Antibody recognition of an XRE family transcriptional regulator

The site on this XRE family regulator from Enterobacterales posed a problem of mixed chemistry. Its largely helical surface set carboxylates among hydrophobic side chains and exposed backbone, so an antibody Fv had to cover nonpolar patches without stranding charged or polar groups. All structures and outcomes were model predictions, and experiments might show different effects.

Target sequence: MLKSSEVKLAKIIADLAIFLEFTSEELLDPDAAVEAMEQVAAELQLLDDEERSNLANIFIDLSNEYEGDKSEYVRDLPESLGLI

Starting Fv: VH: EVQLVESGGGLVQPGGSLRLSCAASGFTRGVIMDNWVRQAPGKGLEWVANIFALGGGTYYVDSVRGRFTISRDNAKNSLYLQMNSLRAEDTAVYYCARLVAEREGGRRRPKGYWGQGTLVTVSS VL: DIQMTQSPSTLSASVGDRVTITCRASQSVIFYLAWYQQKPRKAPKLLIYKADDLQSGVPSRFSGSGSGTEFTLTISSLQPDDFATYYCQQLYAPPRTFGGGTKVEIK

Folding the sequences together gives this model.
Amino acid sequence: MLKSSEVKLAKIIADLAIFLEFTSEELLDPDAAVEAMEQVAAELQLLDDEERSNLANIFIDLSNEYEGDKSEYVRDLPESLGLI
Amino acid sequence: EVQLVESGGGLVQPGGSLRLSCAASGFTRGVIMDNWVRQAPGKGLEWVANIFALGGGTYYVDSVRGRFTISRDNAKNSLYLQMNSLRAEDTAVYYCARLVAEREGGRRRPKGYWGQGTLVTVSS
Amino acid sequence: DIQMTQSPSTLSASVGDRVTITCRASQSVIFYLAWYQQKPRKAPKLLIYKADDLQSGVPSRFSGSGSGTEFTLTISSLQPDDFATYYCQQLYAPPRTFGGGTKVEIK
Repeated sequence: MLKSSEVKLAKIIADLAIFLEFTSEELLDPDAAVEAMEQVAAELQLLDDEERSNLANIFIDLSNEYEGDKSEYVRDLPESLGLI
Repeated sequence: EVQLVESGGGLVQPGGSLRLSCAASGFTRGVIMDNWVRQAPGKGLEWVANIFALGGGTYYVDSVRGRFTISRDNAKNSLYLQMNSLRAEDTAVYYCARLVAEREGGRRRPKGYWGQGTLVTVSS
Repeated sequence: DIQMTQSPSTLSASVGDRVTITCRASQSVIFYLAWYQQKPRKAPKLLIYKADDLQSGVPSRFSGSGSGTEFTLTISSLQPDDFATYYCQQLYAPPRTFGGGTKVEIK
């Protein structure tokens, strides 16, 4: 079902996604950020229906560990990454 | 400012093909998902297909799987629906719909946009 | 496929009434439920996303609630502009099914 390693990997993905989304355009080219996220989404979309659903639930639960805009962003990751 | 405009509808015989287009303008970043939704005359809404902006995954309602293909052309900022082997039951107004994560008042919020629709009539 | 059952199918009401529309899913959709308004010969308009997130520009008399399998759209004080057909849609799993619609008519 849900394993500690799956939750930790999802948190790593969320933290990297936050970096790509919230880092200023002066420091990170937004086109490069989109390209990185495209690769993440494409790989995660190869998961089967149950795996995508489980990962989506993990992101929803993880969102409570963040505050403000970051929490909202993580809660929206299932849609943004095409898992739901 | 932002706009979705469908085109390509018309009258076609059963077994025929049509390609619907949806031209998007005024959008910048944050597209999450594009959809085709149809509505038969006098009936409710039926989701037909979606394509994700990131990753490009596609899904279809069973009644159109294998006959319809959704696609995007990012360079042209356009969404397409290729419809083959059309049946009378496919007669409907077809809408394109876009979900976008937009920053509004310092917050990033999902917003939904719809085109005006294009009529497809499948009749002998 | 997730079936969405919407009730009532037709509702007669007067300006100022509180209107409640219900949508039930055949299995949990968590909070992935949207509400739309459609007027005759017009495209649908998204009112509420993720069960309770009101779209900008939508009057505050509209609200959504619910999670899991039961969801409600409420119009606290019906206005003339609110006579329309309302649809719910689940966005949890393809096919992204709509409810059958609720037509809100003048009494």

Residues were numbered sequentially along each chain, not by an antibody scheme. Each round mutated the current lead, initially the starting Fv.

1. Heavy-chain p.Arg103Ile + light-chain p.Tyr49Trp was predicted to be strongly destabilizing for binding. Arg103, in CDR-H3, had paired with target Asp69, while framework Tyr49 had packed against and hydrogen-bonded to target Glu79. The variant could not be placed reliably, leaving the cause unresolved.

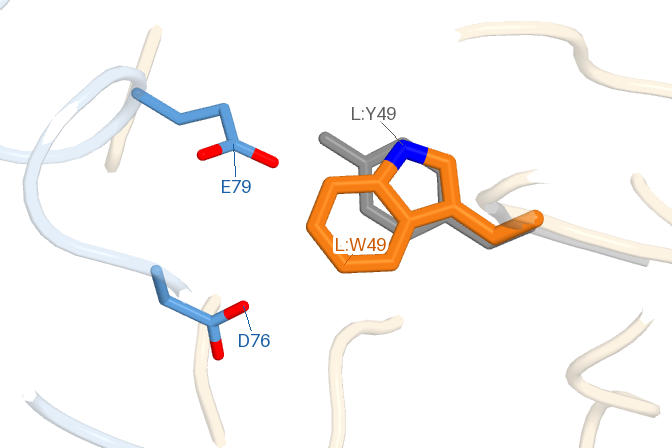
Light-chain p.Tyr49Trp near target Asp76 and Glu79, with the old side chain gray, the new one orange and target residues blue. The close-ups each come from a single predicted structure, whose polar contacts are dashed; some don't hold up in repeat predictions, and the text doesn't count them.

2. Modelling placed heavy-chain p.Arg108Thr below the current lead. This CDR-H3 arginine had formed a salt bridge with target Glu21. Threonine made no lasting contact, presumably lacking both the reach and the charge.

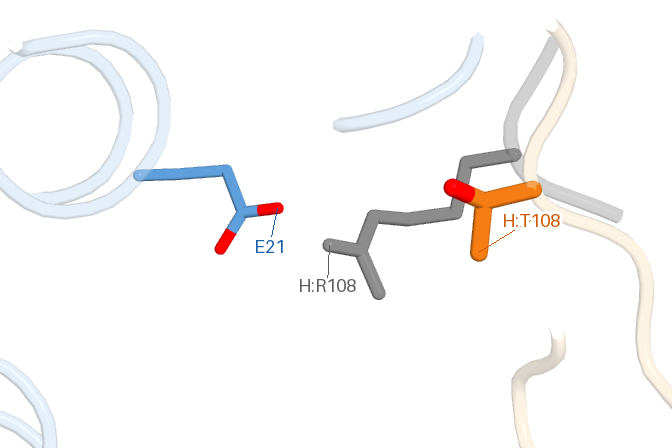
Heavy-chain p.Arg108Thr near target Glu21.

3. The binder bearing heavy-chain p.Gly55Tyr was predicted to underperform the current lead badly. Tyrosine packed on target Gln45, but this CDR-H2 position lost its backbone hydrogen bond to target Glu38, and heavy-chain Leu54 and Gly57 lost theirs to Gln45. The loop probably had little room for a ring.

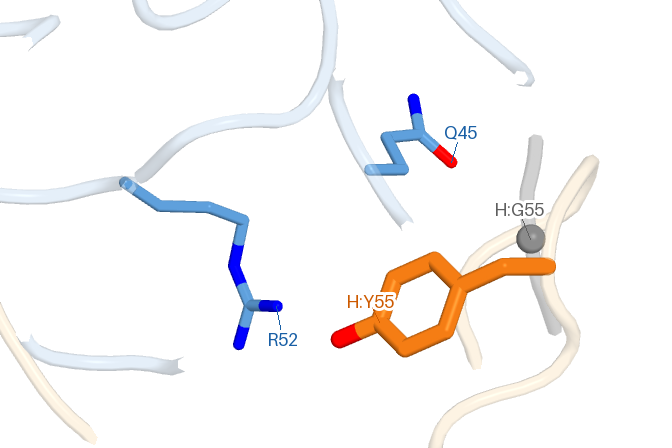
Heavy-chain p.Gly55Tyr near target Gln45 and Arg52, with the old binder laid onto the new pose.

4. Heavy-chain p.Gly55Asn + p.Arg103Lys + light-chain p.Lys50His left a much weaker predicted binder. Asn55 hydrogen-bonded to target Gln45, but the same three backbone bonds disappeared. Lys103 paired with target Glu25 instead of Asp69. In CDR-L2, His50 replaced salt bridges to target Asp76 and Glu79 with hydrogen bonds and packing, probably a poor exchange beside two carboxylates.

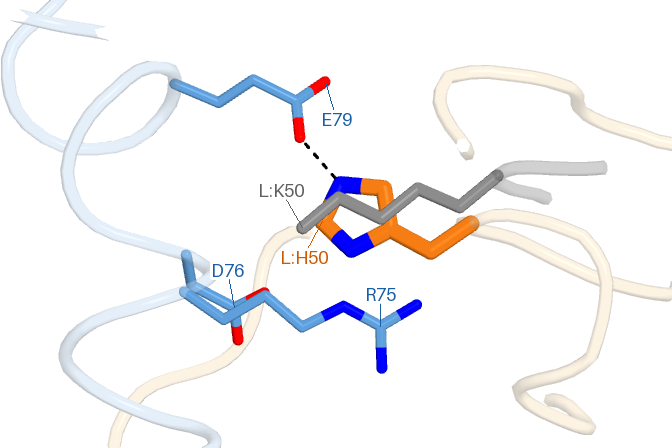
Light-chain p.Lys50His near target Arg75, Asp76 and Glu79.

5. Heavy-chain p.Gly56His + light-chain p.Tyr32Pro + p.Tyr49Trp appeared in the model to impair binding severely. Gly56 had only grazed target Gln45, whereas Tyr32, in CDR-L1, had covered target Ile60, Glu79 and Ile84, and Tyr49 had engaged Glu79. No dependable complex emerged to show which mutation mattered.

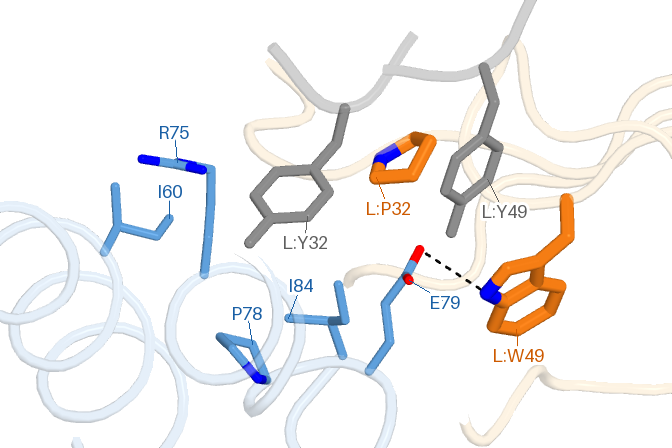
Light-chain p.Tyr32Pro + p.Tyr49Trp near target Ile60, Glu79 and Ile84.

6. With heavy-chain p.Met33Trp + p.Gly57Ala, the target was expected to be held more tightly. Ala57 kept the backbone bond to target Gln45 and added packing, plausibly through its methyl group. Trp33, in CDR-H1, made no persistent contact, nor had methionine. Both mutations were carried forward, their contributions unseparated.

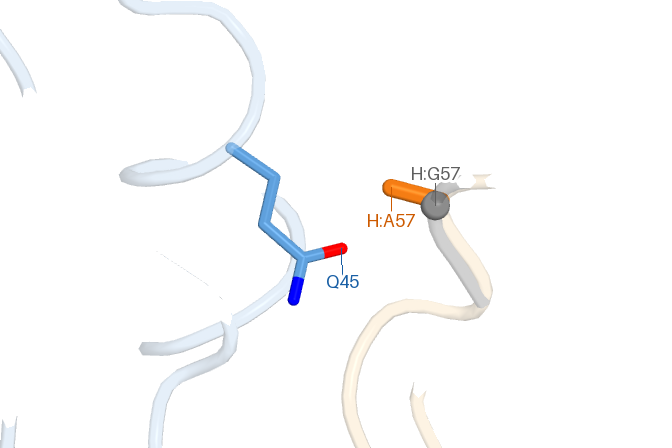
Heavy-chain p.Gly57Ala near target Gln45.

7. Heavy-chain p.Leu54Thr + p.Ala57Ile was computed to destabilize binding. Thr54 hydrogen-bonded to target Gln45 but gave up leucine's packing on target Met37 and Glu38. Ile57 still touched Gln45 but lost its backbone bond. Two β-branched residues may have distorted the loop.

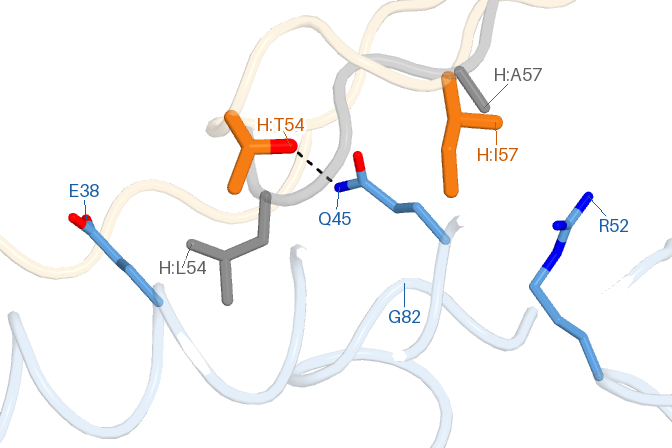
Heavy-chain p.Leu54Thr + p.Ala57Ile near target Glu38 and Gln45, with the old binder laid onto the new pose.

8. Prediction put heavy-chain p.Ile32Gln + light-chain p.Tyr32Leu far below the current lead. The isoleucine had rested on target Glu79, and the tyrosine on target Ile60 and Ile84. Lost nonpolar coverage was a possible cause, but the variant's pose was too uncertain to tell.

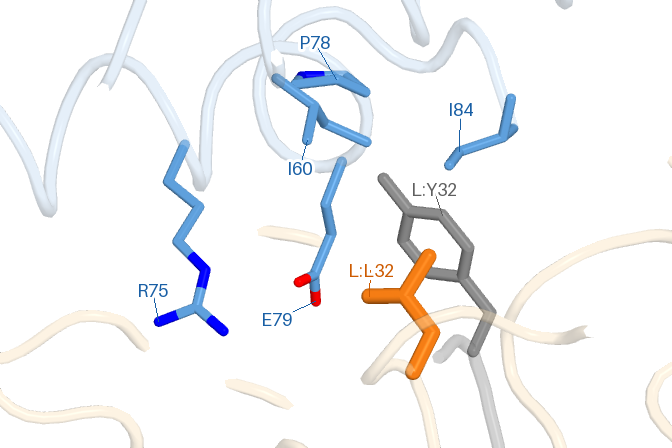
Light-chain p.Tyr32Leu near target Ile60, Glu79 and Ile84.

9. The binder bearing heavy-chain p.Phe52Tyr + p.Ala57Gly + light-chain p.Leu91Gly underperformed the current lead in the model. Tyr52, in CDR-H2, kept its packing on target Gly82 and added a hydrogen bond to the target Ile84 backbone, but Gly57 lost hold of target Gln45. Light-chain position 91 still only brushed Ile84. The result was consistent with a useful methyl at heavy-chain 57.

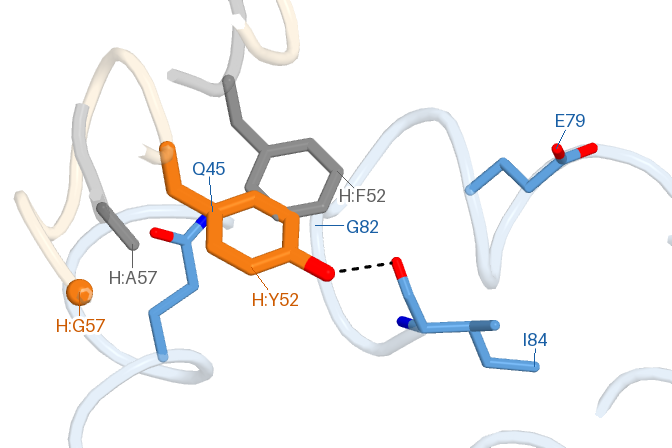
Heavy-chain p.Phe52Tyr + p.Ala57Gly near target Gln45, Gly82 and Ile84.

10. Heavy-chain p.Phe52His yielded a stronger predicted binder and was retained. Phenylalanine had merely packed on target Gly82. Histidine packed on target Gln45, Leu81 and Gly82, and hydrogen-bonded to Gln45 and the target backbone at Glu79, Ser80 and Gly82. Heavy-chain Trp33 now also engaged Gly82 and Ile84. A compact polar ring apparently suited this exposed backbone, outweighing the backbone bonds lost by heavy-chain Leu54 and Gly55.

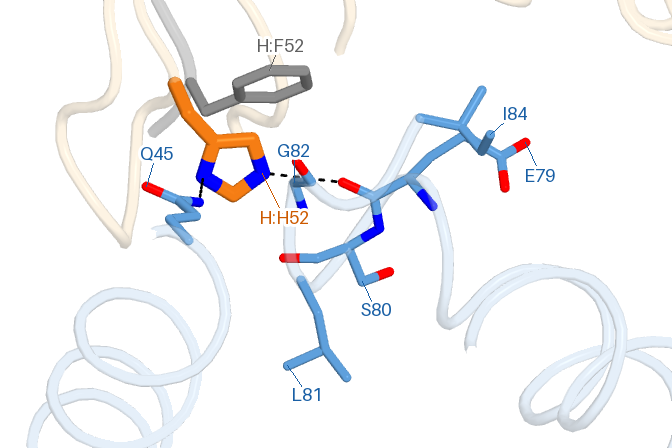
Heavy-chain p.Phe52His near target Gln45, Glu79, Ser80, Leu81 and Gly82.

11. Light-chain p.Tyr32Ala + p.Leu91Asn appeared to impair modelled binding greatly. Alanine abandoned the ring's contacts with target Ile60, Glu79 and Ile84, and heavy-chain Trp33 also released Ile84. Asn91 remained as marginal as leucine, making the missing ring the likelier cause.

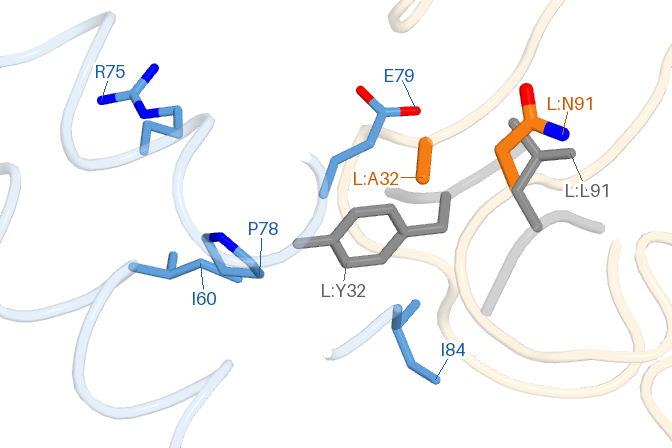
Light-chain p.Tyr32Ala + p.Leu91Asn near target Ile60, Glu79 and Ile84.

12. Adopting heavy-chain p.Ala101Tyr + p.Pro110Thr + light-chain p.Pro94Asn was predicted to tighten the hold on the target. None of the replaced residues had made steady contact. Tyr101, in CDR-H3, packed on target Asp76 and Ser80 and hydrogen-bonded to Ser80 and the Asp76 backbone, while heavy-chain Arg108 gained a salt bridge to Asp76. Thr110 and Asn94 stayed unengaged, so tyrosine was the likely, though unproven, contributor. All three were kept.

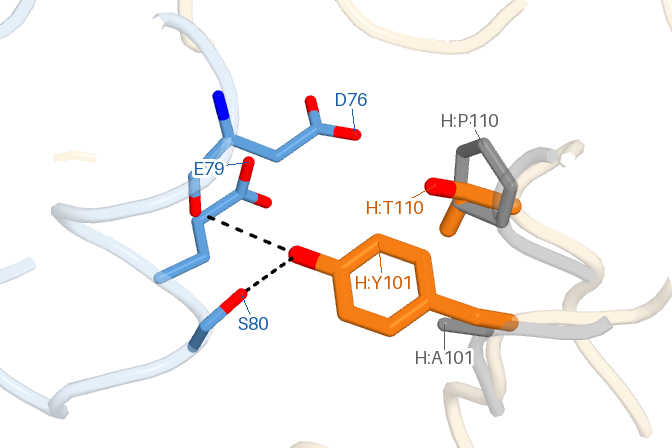
Heavy-chain p.Ala101Tyr + p.Pro110Thr, shown with target Asp76, Glu79 and Ser80.

13. Heavy-chain p.Tyr59Phe + light-chain p.Phe31Pro + p.Tyr32Phe was predicted to destabilize binding sharply. Phe59 packed on target Arg52, which tyrosine had only skimmed, and Phe32 preserved its predecessor's packing. Pro31, however, lost contact with target Ile60 and Arg75, suggesting that this second CDR-L1 ring mattered too.

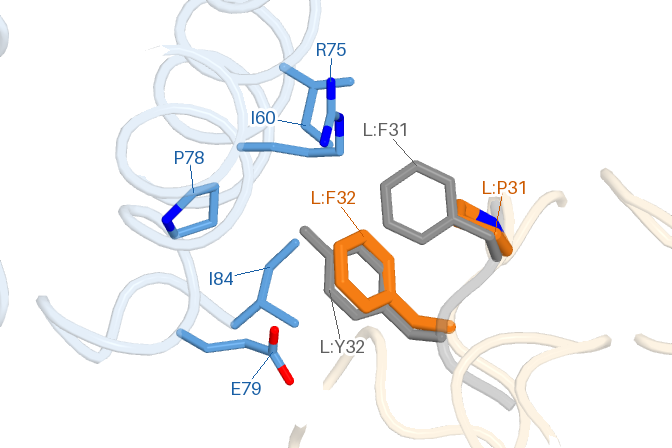
Light-chain p.Phe31Pro + p.Tyr32Phe near target Ile60, Arg75, Glu79 and Ile84.

14. Heavy-chain p.Leu54Phe fell below the current lead in the model. The ring extended leucine's contact with target Glu38 to Val34, Met37 and Ala41, but heavy-chain Arg29 lost its salt bridge to target Asp31, and heavy-chain His52 its packing on target Gln45. The extra bulk seemingly displaced neighbouring contacts.

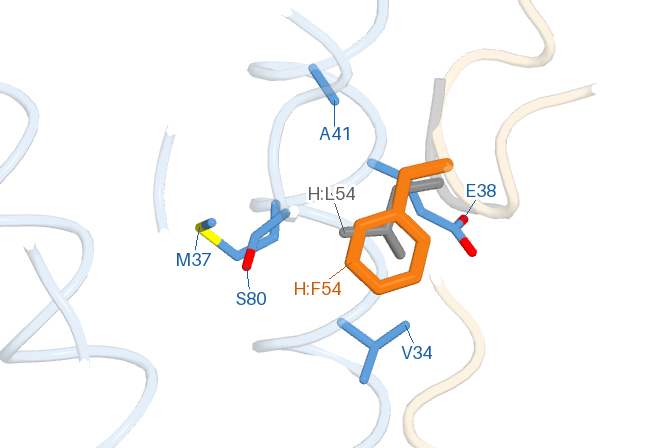
Heavy-chain p.Leu54Phe near target Val34, Met37, Glu38 and Ala41.

15. The binder bearing light-chain p.Tyr32Asn + p.Leu91Ile was expected to fall far short of the current lead. Asparagine lost target Ile60 and Glu79 and scarcely reached Ile84, while position 91 stayed peripheral. A small amide was probably no substitute for an aromatic face.

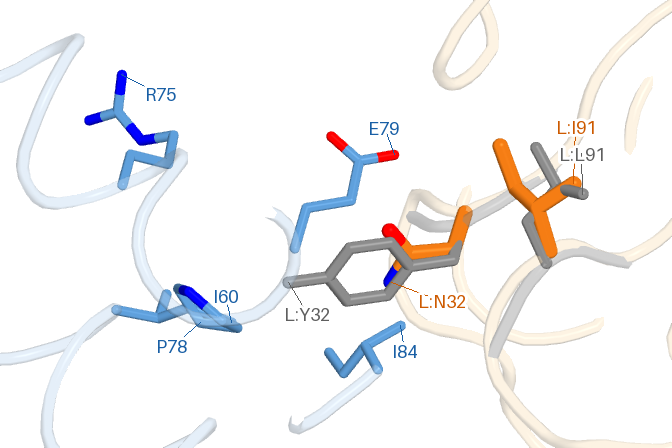
Light-chain p.Tyr32Asn + p.Leu91Ile near target Ile60, Glu79 and Ile84.

16. Heavy-chain p.Ile32Tyr + p.Ala57Leu left a weaker predicted binder. Both kept their old contacts, with Tyr32 adding target Ser80 and Leu57 adding target Arg52. Yet heavy-chain Arg29 lost target Asp31, and heavy-chain Tyr101 lost target Asp76, again suggesting that local bulk carried costs elsewhere.

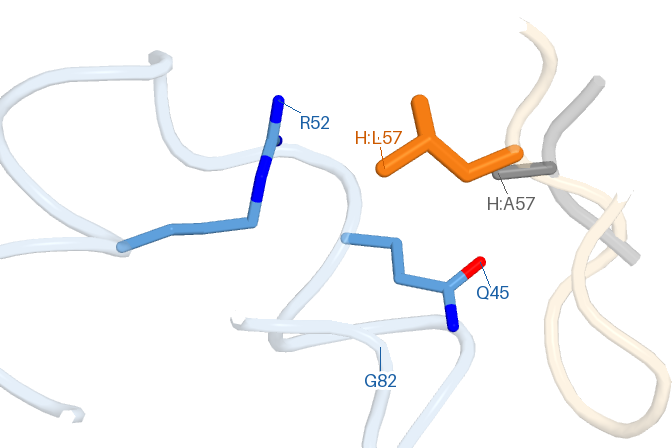
Heavy-chain p.Ala57Leu near target Gln45, Arg52 and Gly82.

17. Heavy-chain p.Leu54Ile + p.Gly55Ser + light-chain p.Tyr92Phe appeared in the model to impair binding. Ile54 still packed on target Glu38, and Ser55 settled against target Ala41 and Gln45, but heavy-chain His52 lost Gln45. In CDR-L3, Phe92 kept target Ile84 but lacked the hydroxyl that had bonded to target Ser53. Either loss could have contributed.

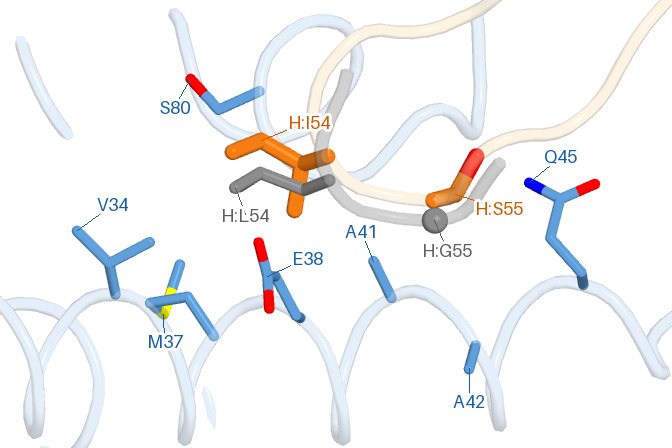
Heavy-chain p.Leu54Ile + p.Gly55Ser near target Glu38, Ala41 and Gln45.

The best design came from round 12 and carried heavy-chain p.Met33Trp + p.Phe52His + p.Gly57Ala + p.Ala101Tyr + p.Pro110Thr + light-chain p.Pro94Asn. It was predicted to bind far better than the starting Fv, with a confidently modelled interface.

Final Fv: VH: EVQLVESGGGLVQPGGSLRLSCAASGFTRGVIWDNWVRQAPGKGLEWVANIHALGGATYYVDSVRGRFTISRDNAKNSLYLQMNSLRAEDTAVYYCARLVYEREGGRRRTKGYWGQGTLVTVSS VL: DIQMTQSPSTLSASVGDRVTITCRASQSVIFYLAWYQQKPRKAPKLLIYKADDLQSGVPSRFSGSGSGTEFTLTISSLQPDDFATYYCQQLYANPRTFGGGTKVEIK

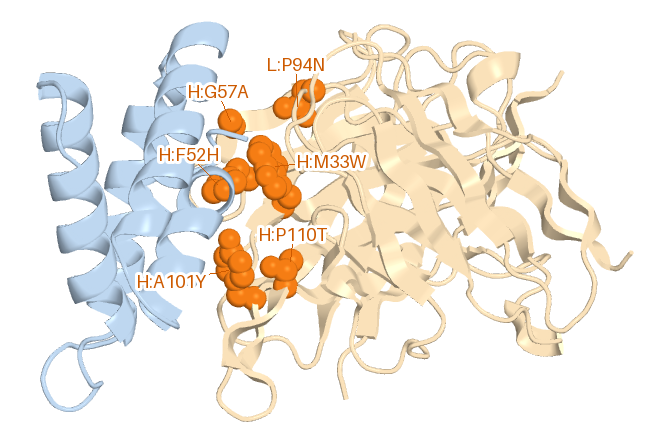
The final complex, with the target pale blue, the binder pale orange and side chains that differ from the start as orange spheres.

The predictions favored aromatic cover for target Ile60 and Ile84, supplied by light-chain Phe31, Tyr32 and Tyr92 and heavy-chain Trp33. The target backbone from Glu79 to Gly82 suited the polar ring of heavy-chain His52, and target Asp76 and Ser80 accommodated heavy-chain Tyr101. Target carboxylates were met by cations: heavy-chain Arg29 at Asp31, Arg107 at Glu72 and Arg108 at Asp76, and light-chain Lys50 at Asp76 and Glu79. Light-chain Tyr49 also hydrogen-bonded to Glu79. Beside target Glu38 and Gln45, the preferred heavy-chain loop held Leu54, then small residues in Gly55, Gly56 and Ala57.

Although many mutations were tested only in combination, the predictions argued against removing the CDR-L1 rings, replacing heavy-chain Arg108 with a short neutral residue, or enlarging heavy-chain positions 54 to 57 beyond this pattern, where new contacts repeatedly came at the expense of existing ones.